Designing a small binder for a transketolase C-terminal domain protein

The target is a transketolase C-terminal domain-containing protein from the bacterial phylum Pseudomonadota, and the sequence used here may be just one domain of it. Its binding site spans helix, strand and loop, with a hydrophobic patch bordered by acidic side chains.

Target sequence: MDVLSNRYANWPGEYDYKFELGKAKLLRNGKDVLVIASGFMTMRALEVADQLRADNVDVAVLHVPTIKPLDDATILAQVKRLDRVVVVAENHSVIGGLGEATASLLLRAGVAPTFRQIALPDAFLDAGALPTLHDRYGISTDAMARRIRSWL

The starting design is a 92-residue minibinder: GEEEEGKKFNLFISSKNIPEFAKISEKVLELIKEKIKEYLNGKIDLEELVKKLIKILKDNYDPKDKKYKFIPFYEYDEDEDEVSLFIYVEKV

Predicted structure:
Amino acid sequence: MDVLSNRYANWPGEYDYKFELGKAKLLRNGKDVLVIASGFMTMRALEVADQLRADNVDVAVLHVPTIKPLDDATILAQVKRLDRVVVVAENHSVIGGLGEATASLLLRAGVAPTFRQIALPDAFLDAGALPTLHDRYGISTDAMARRIRSWL
Amino acid sequence: GEEEEGKKFNLFISSKNIPEFAKISEKVLELIKEKIKEYLNGKIDLEELVKKLIKILKDNYDPKDKKYKFIPFYEYDEDEDEVSLFIYVEKV
Repeated sequence: MDVLSNRYANWPGEYDYKFELGKAKLLRNGKDVLVIASGFMTMRALEVADQLRADNVDVAVLHVPTIKPLDDATILAQVKRLDRVVVVAENHSVIGGLGEATASLLLRAGVAPTFRQIALPDAFLDAGALPTLHDRYGISTDAMARRIRSWL
Repeated sequence: GEEEEGKKFNLFISSKNIPEFAKISEKVLELIKEKIKEYLNGKIDLEELVKKLIKILKDNYDPKDKKYKFIPFYEYDEDEDEVSLFIYVEKV
């Protein structure tokens, strides 16, 4: 898995990223697209945000650390803040997935943005190299960027 | 990732297009593993672990604090009682 590689930071003052259990964290702001992501797909979303910035597409990335519990308030606040395409990006979930949980939350709250999902299906996964499988299902960095661009 | 009795922990460090980080040295990996053990033994919490891991990485790969920004985030899987720590590295 190529995204699992090695690296590093210093805050020359206070440590400014706090881990609050269960709370979603906005890692990048952006006016055009809101990507709500978990796990490895958050890494992909950050790469996509960097890539699309060169094309003047500003991608926000909201990292969701838990599905149980889901941070309803933070997700709703981000979705309501701007009229953006909302994309949920997840790398297969054994518990029904972030996309379903988010869609349910938005529907119950009466919020209906343009809503798209990028996820592995529940079906049997093909054998092969992980990047090739991810590209086939549209979850590699380049595939995600193409899909997001196509929805604007 | 490293598993200790009774608690699961994974570390993922990623960058895009940063060739000098293609491979972390064995020395740095040993320092990282030592701090993960301190976390798993309850000697430090997750926030302190993140601070210490980032310091180790910066001291070895960006000692002048001019090249990189590190973005840490975590994921917790309640069913597996498993923490995954992610550190995304980007150029300044």

At the outset, binder F73 sits among target L27, T42, M43, L46 and H63, while binder F86 and Y88 lie against the target helix that carries M43. Each round mutates the running best and is compared with it. All structures and binding effects here are computed predictions, and none has been measured in an experiment.

Round 1 tries F86→I, which is predicted to bind worse. The phenylalanine, on the binder's fourth strand, covers target G39, F40 and M43, and with isoleucine the binder has no reliable placement. A flat ring probably fits over the glycine better than a branched side chain does.

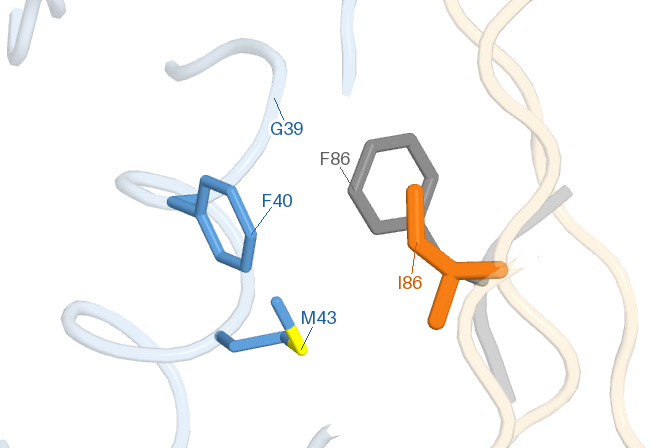
F86→I beside target G39, F40 and M43, with the old side chain in gray, the new one in orange and target residues in blue. The close-ups each come from a single predicted structure, whose polar contacts are dashed; some don't hold up in repeat predictions, and the text doesn't count them.

Round 2 makes K16→Y, and the design is predicted to bind far better, becoming the running best. In this binder loop, lysine lay against target E47 and hydrogen-bonded to Q51. Tyrosine rests across target E47, D50 and Q51, and the binder shifts so that its Y88 also presses against D50. The broad ring may cover this polar helix surface better than a flexible lysine.

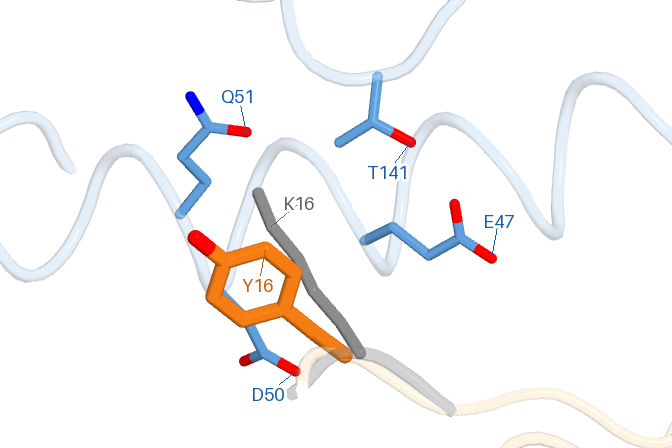
K16→Y near target E47, D50, Q51 and T141, with the old binder overlaid on the new pose.

Round 3 combines S14→I, Y16→H, E47→F and F73→S, and the result is predicted to bind far worse. Binder S14, Y16 and F73 all engaged the target helix, while the binder's own E47 only grazed target Y17 and F19. No dependable pose emerges, and this round alone cannot apportion the blame.

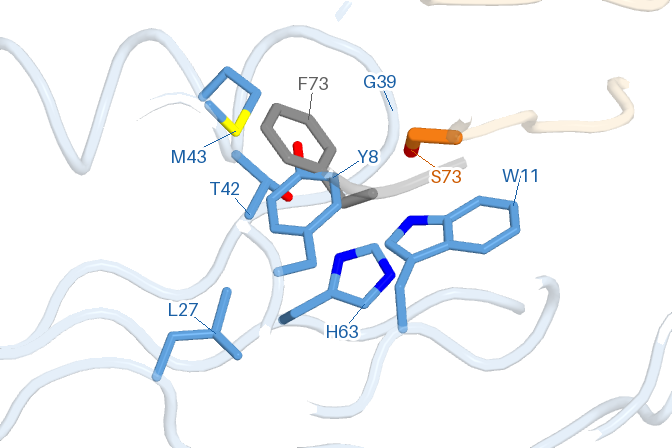
F73→S amid target L27, T42, M43 and H63.

In round 4, E90→P is predicted to bind worse. The binder's loop glutamate formed a salt bridge with target R28, though it also sat near the like charge of D50. Proline touches target Y8 instead, and the binder moves, pulling its S14 off target M43 and E47 and its Y16 off D50. Those losses may outweigh the relief from repulsion.

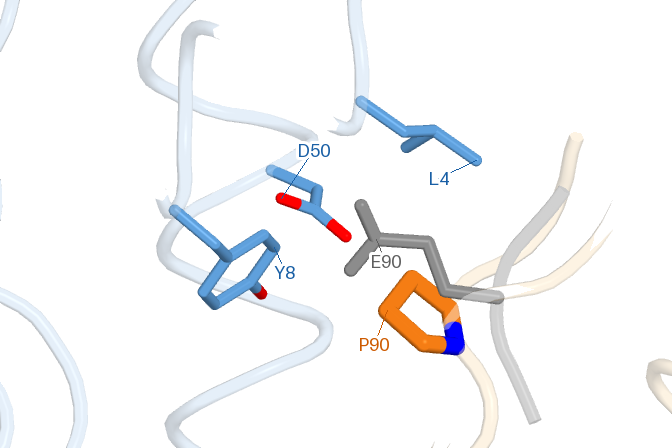
E90→P near target L4, Y8 and D50, with the old binder overlaid on the new pose.

Round 5 tests F73→A, and predicted binding is far worse. Alanine on the binder's third strand cannot reach across target L27, T42, M43, L46 and H63 as the ring did, and the binder's position becomes uncertain. This suggests that the ring is a hydrophobic anchor.

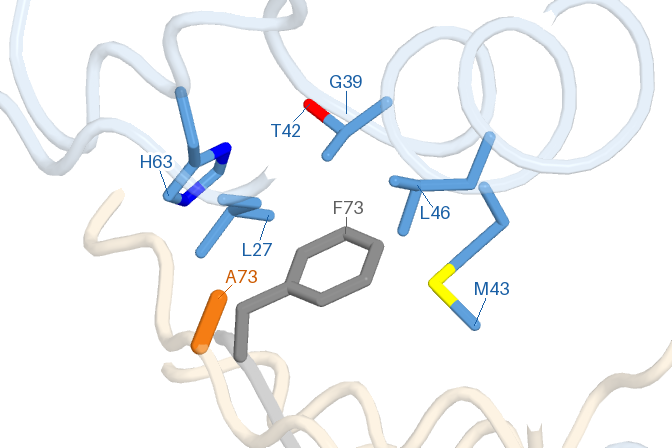
F73→A facing target L27, T42, M43, L46 and H63.

With Y16→Q in round 6, the design is predicted to bind far worse. Where tyrosine spanned target E47, D50 and Q51, glutamine just brushes E47, and binder Y88 stops packing against target D50. Like the original lysine, glutamine is polar and flexible, which supports the idea that the ring's surface is what helps.

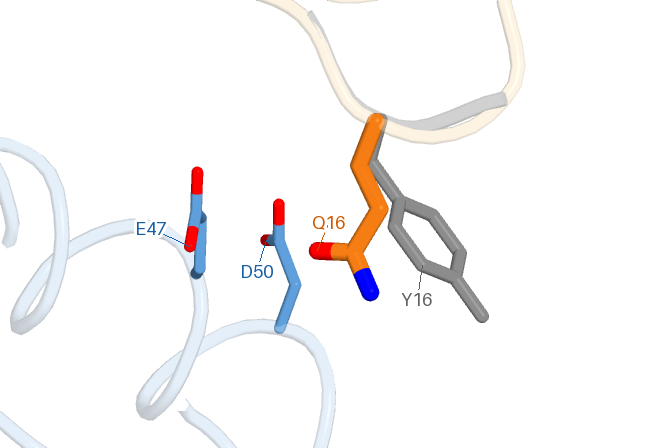
Y16→Q beside target E47 and D50, with the old binder overlaid on the new pose.

Round 7 takes S14→I alone, and it too is predicted to bind far worse. This loop serine nestled against target M43 and hydrogen-bonded to target E47, whereas the variant finds no convincing pose. Isoleucine lacks the hydroxyl and may simply be too bulky for the spot.

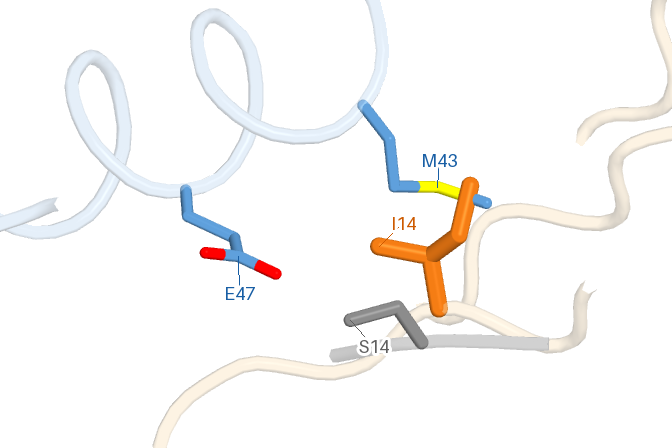
S14→I near target M43 and E47, with the variant overlaid on the earlier pose.

Round 8 brings E75→A, which is predicted to bind worse. From the third strand, the glutamate hydrogen-bonded to the backbone of target G39 and lay along H63 and P65. Alanine hardly reaches G39 and P65. The shifted binder regains a backbone hydrogen bond between its Y76 and target P65, but apparently this is too little compensation.

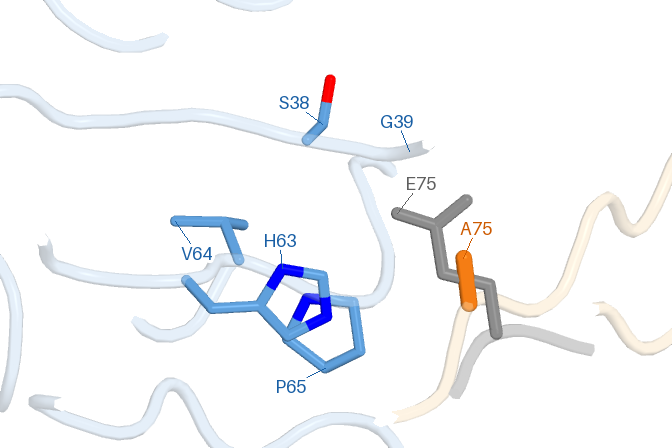
E75→A beside target G39, H63 and P65.

The F73→P variant of round 9 is predicted to bind far worse. It gives up the ring that sat among target L27, M43 and their neighbours, and cannot be placed with confidence. Proline also tends to distort strands, although the alanine result suggests that losing the ring is enough.

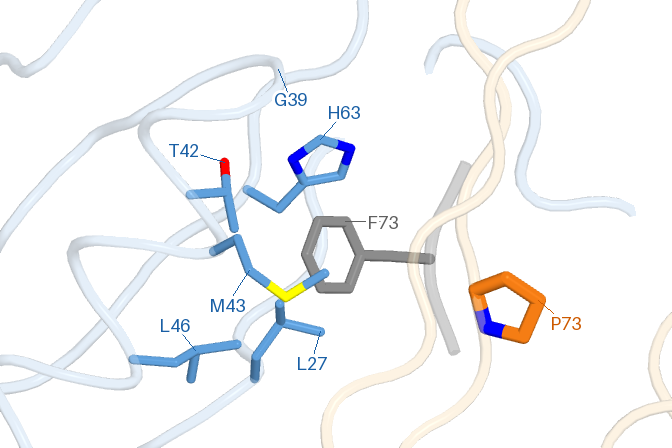
F73→P among target L27, M43, L46 and H63, with the variant overlaid on the earlier pose.

Round 10 makes Y74→G, which is predicted to bind better and is carried forward with Y16. The tyrosine's packing against target F19 and L21 disappears, but the backbone hydrogen bond to target H63 survives, and binder P72 now meets target Y17. Removing the side chain may let the third strand settle more comfortably, though the contacts alone do not explain the gain.

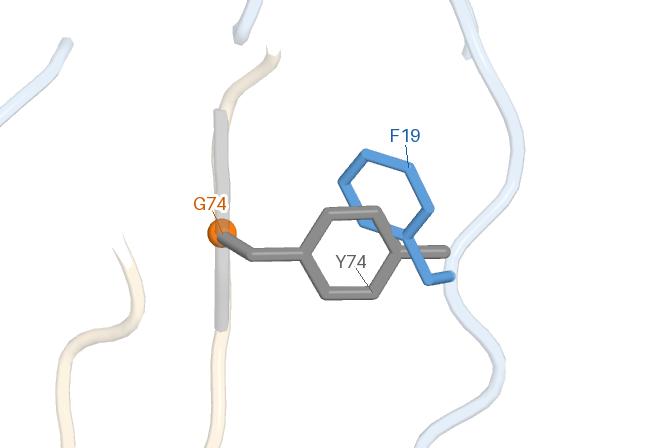
Y74→G near target F19, with the old binder overlaid on the new pose.

Round 11 combines E4→I, I71→V, E90→P and K91→R. The design is predicted to bind better, and all four join the running best. Isoleucine 71 only grazed target L27, whereas valine fits against W11, Y15 and L27. Proline 90 trades the salt bridge with target R28 for contact with Y8 and W11. Position 91, previously without a lasting contact, now leans on target D50 and hydrogen-bonds to it through the binder backbone. Position 4 has no steady contact before or after.

The pose also changes: binder N17 gains a hydrogen bond to target D50, binder S14 loses its bond to target E47, and binder Y16 leaves target D50 and Q51. No single mutation can take the credit. Since E90→P was unfavorable alone, its effect may depend on its neighbours, or the other changes may outweigh it.

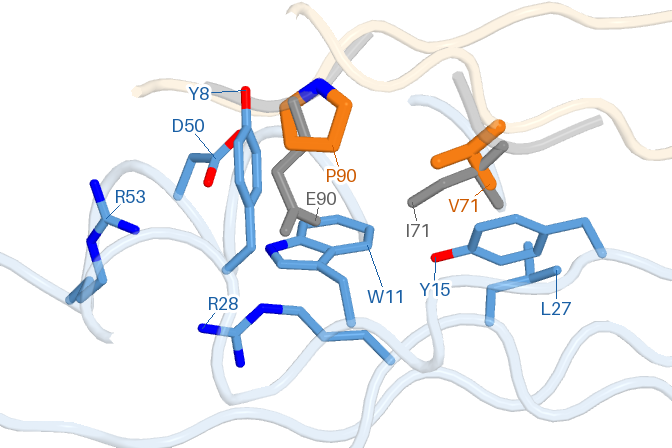
I71→V and E90→P with target Y8, W11, Y15, L27, R28 and D50.

Round 12 tries V71→A, E75→I, I87→L and Y88→W, which together are predicted to bind far worse. Binder I87 scarcely met target M43, but V71 and E75 were well engaged, and Y88 lay against target W11, M43, L46, E47 and D50, hydrogen-bonding to D50 and the L46 backbone. The variant has no trustworthy pose, and lost packing, lost hydrogen bonds or crowding could each contribute.

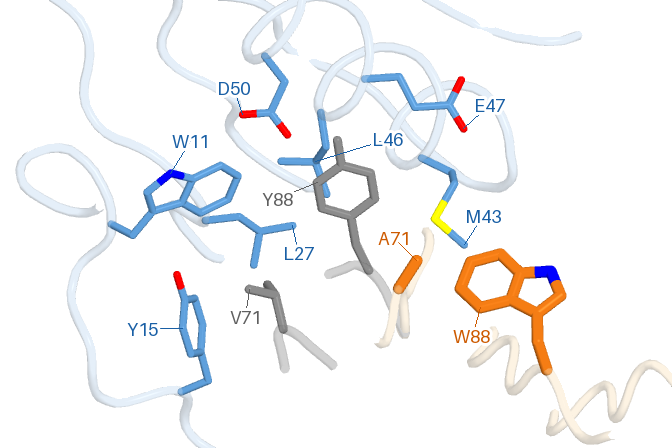
Y88→W and V71→A near target W11, Y15, L27, M43 and D50, with the variant overlaid on the earlier pose.

In round 13, V50→F, K69→R, E75→R and R91→K give a design predicted to bind far worse. Binder F50 gains a contact with target F19. However, position 69 keeps target Y8 but loses W11, position 75 abandons target H63 and P65 and switches its hydrogen bond from G39 to S38, and position 91 nearly lets go of target D50. The combined losses seem to dominate.

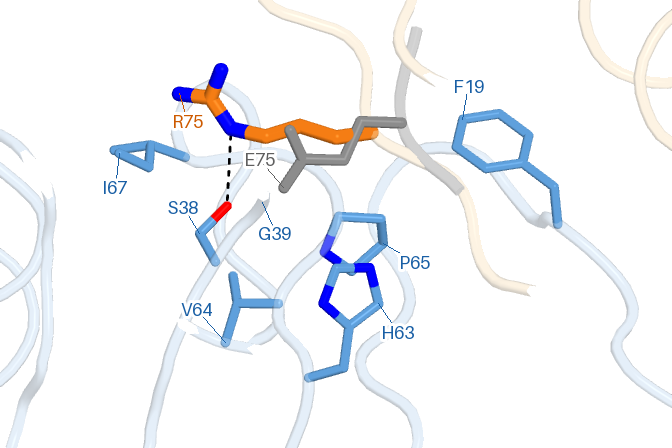
E75→R beside target S38, G39, H63 and P65.

Round 14 makes V71→Y, and predicted binding is far worse. Tyrosine still meets target W11 and L27, but both it and binder P72 lose target Y15, while binder F12 comes away from target F40. The larger side chain may push the binder out of a close fit.

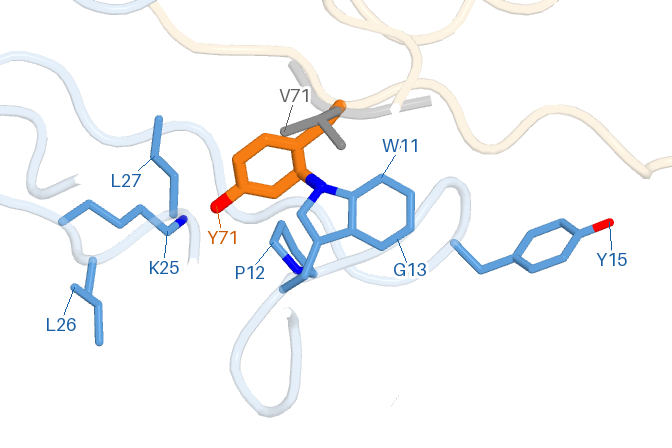
V71→Y among target W11, Y15 and L27.

K69→I, in round 15, is predicted to bind far worse. The loop lysine lay against target Y8 and W11, and with isoleucine no clear binding arrangement remains. A long, positively charged side chain can pair well with aromatic rings, which may be what the shorter, branched replacement lacks.

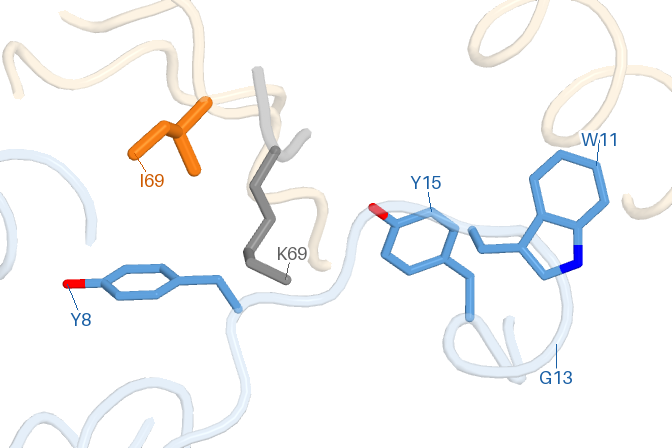
K69→I near target Y8, W11 and Y15.

Round 16 tests F73→L, and the design is predicted to bind far worse. Leucine keeps a hydrophobic side chain at the position that faced target L27, M43, L46 and H63, yet the pose becomes uncertain. Together with alanine and proline, this suggests that the pocket needs phenylalanine's size and flat shape.

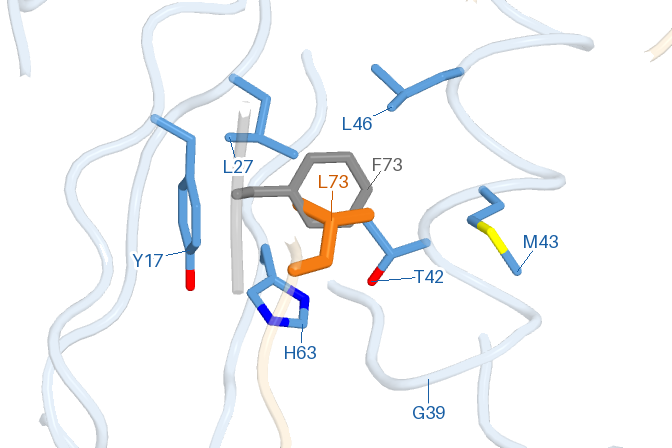
F73→L facing target L27, T42, M43, L46 and H63.

Round 17 tries K67→I, which is predicted to bind worse. The backbone of this binder loop residue hydrogen-bonded to target Y8, while isoleucine holds no steady contact. Binder V71 slides from target W11 to Y8, and binder N17 loses its bond to target D50. The mutation probably acts indirectly, by changing how the loop sits.

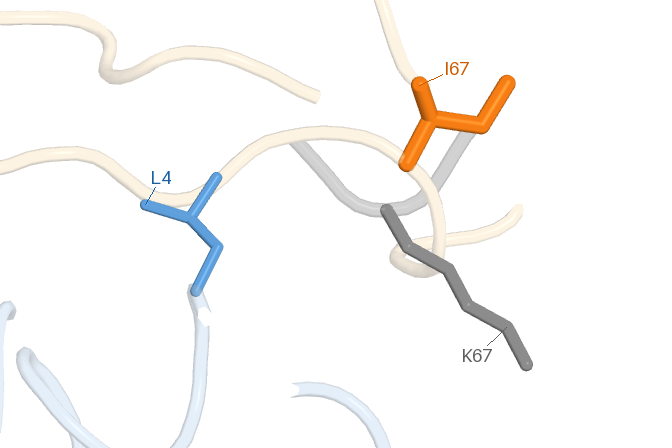
K67→I shown with target L4.

The best design overall is the one from round 11, which is predicted to bind far better than the start and has a confidently modelled interface. It carries E4→I, K16→Y, I71→V, Y74→G, E90→P and K91→R.

Final sequence: GEEIEGKKFNLFISSYNIPEFAKISEKVLELIKEKIKEYLNGKIDLEELVKKLIKILKDNYDPKDKKYKFVPFGEYDEDEDEVSLFIYVPRV

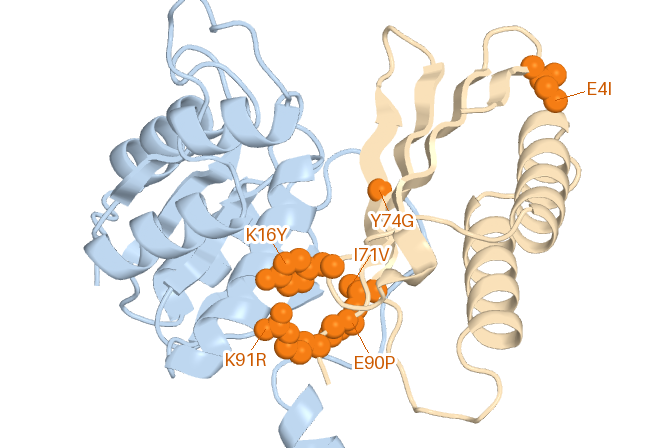
The whole final complex, with the target in pale blue, the binder in pale orange and side chains that differ from the start as orange spheres.

For this target, the predictions favor a binder that lays aromatic rings along the helix bearing target M43, E47 and D50. That means phenylalanine at binder positions 73 and 86, and tyrosine at 16. Binder Y88 also packs and hydrogen-bonds there, although it is never tested alone. Around this core, the predictions favor a small serine at 14, a glutamate at 75 that reaches the backbone of target G39, and glycine over tyrosine at 74, where the binder backbone bonds to target H63.

Against the target's aromatic patch of Y8, W11 and Y15, they favor lysines at binder positions 67 and 69 and a compact valine at 71. Binder P90 and R91 are supported only as part of a combination. The changes to avoid are removing the rings at 16, 73 or 86, trimming 75 to alanine, putting a bulky tyrosine at 71, and placing isoleucine in the loops at 14, 67 or 69.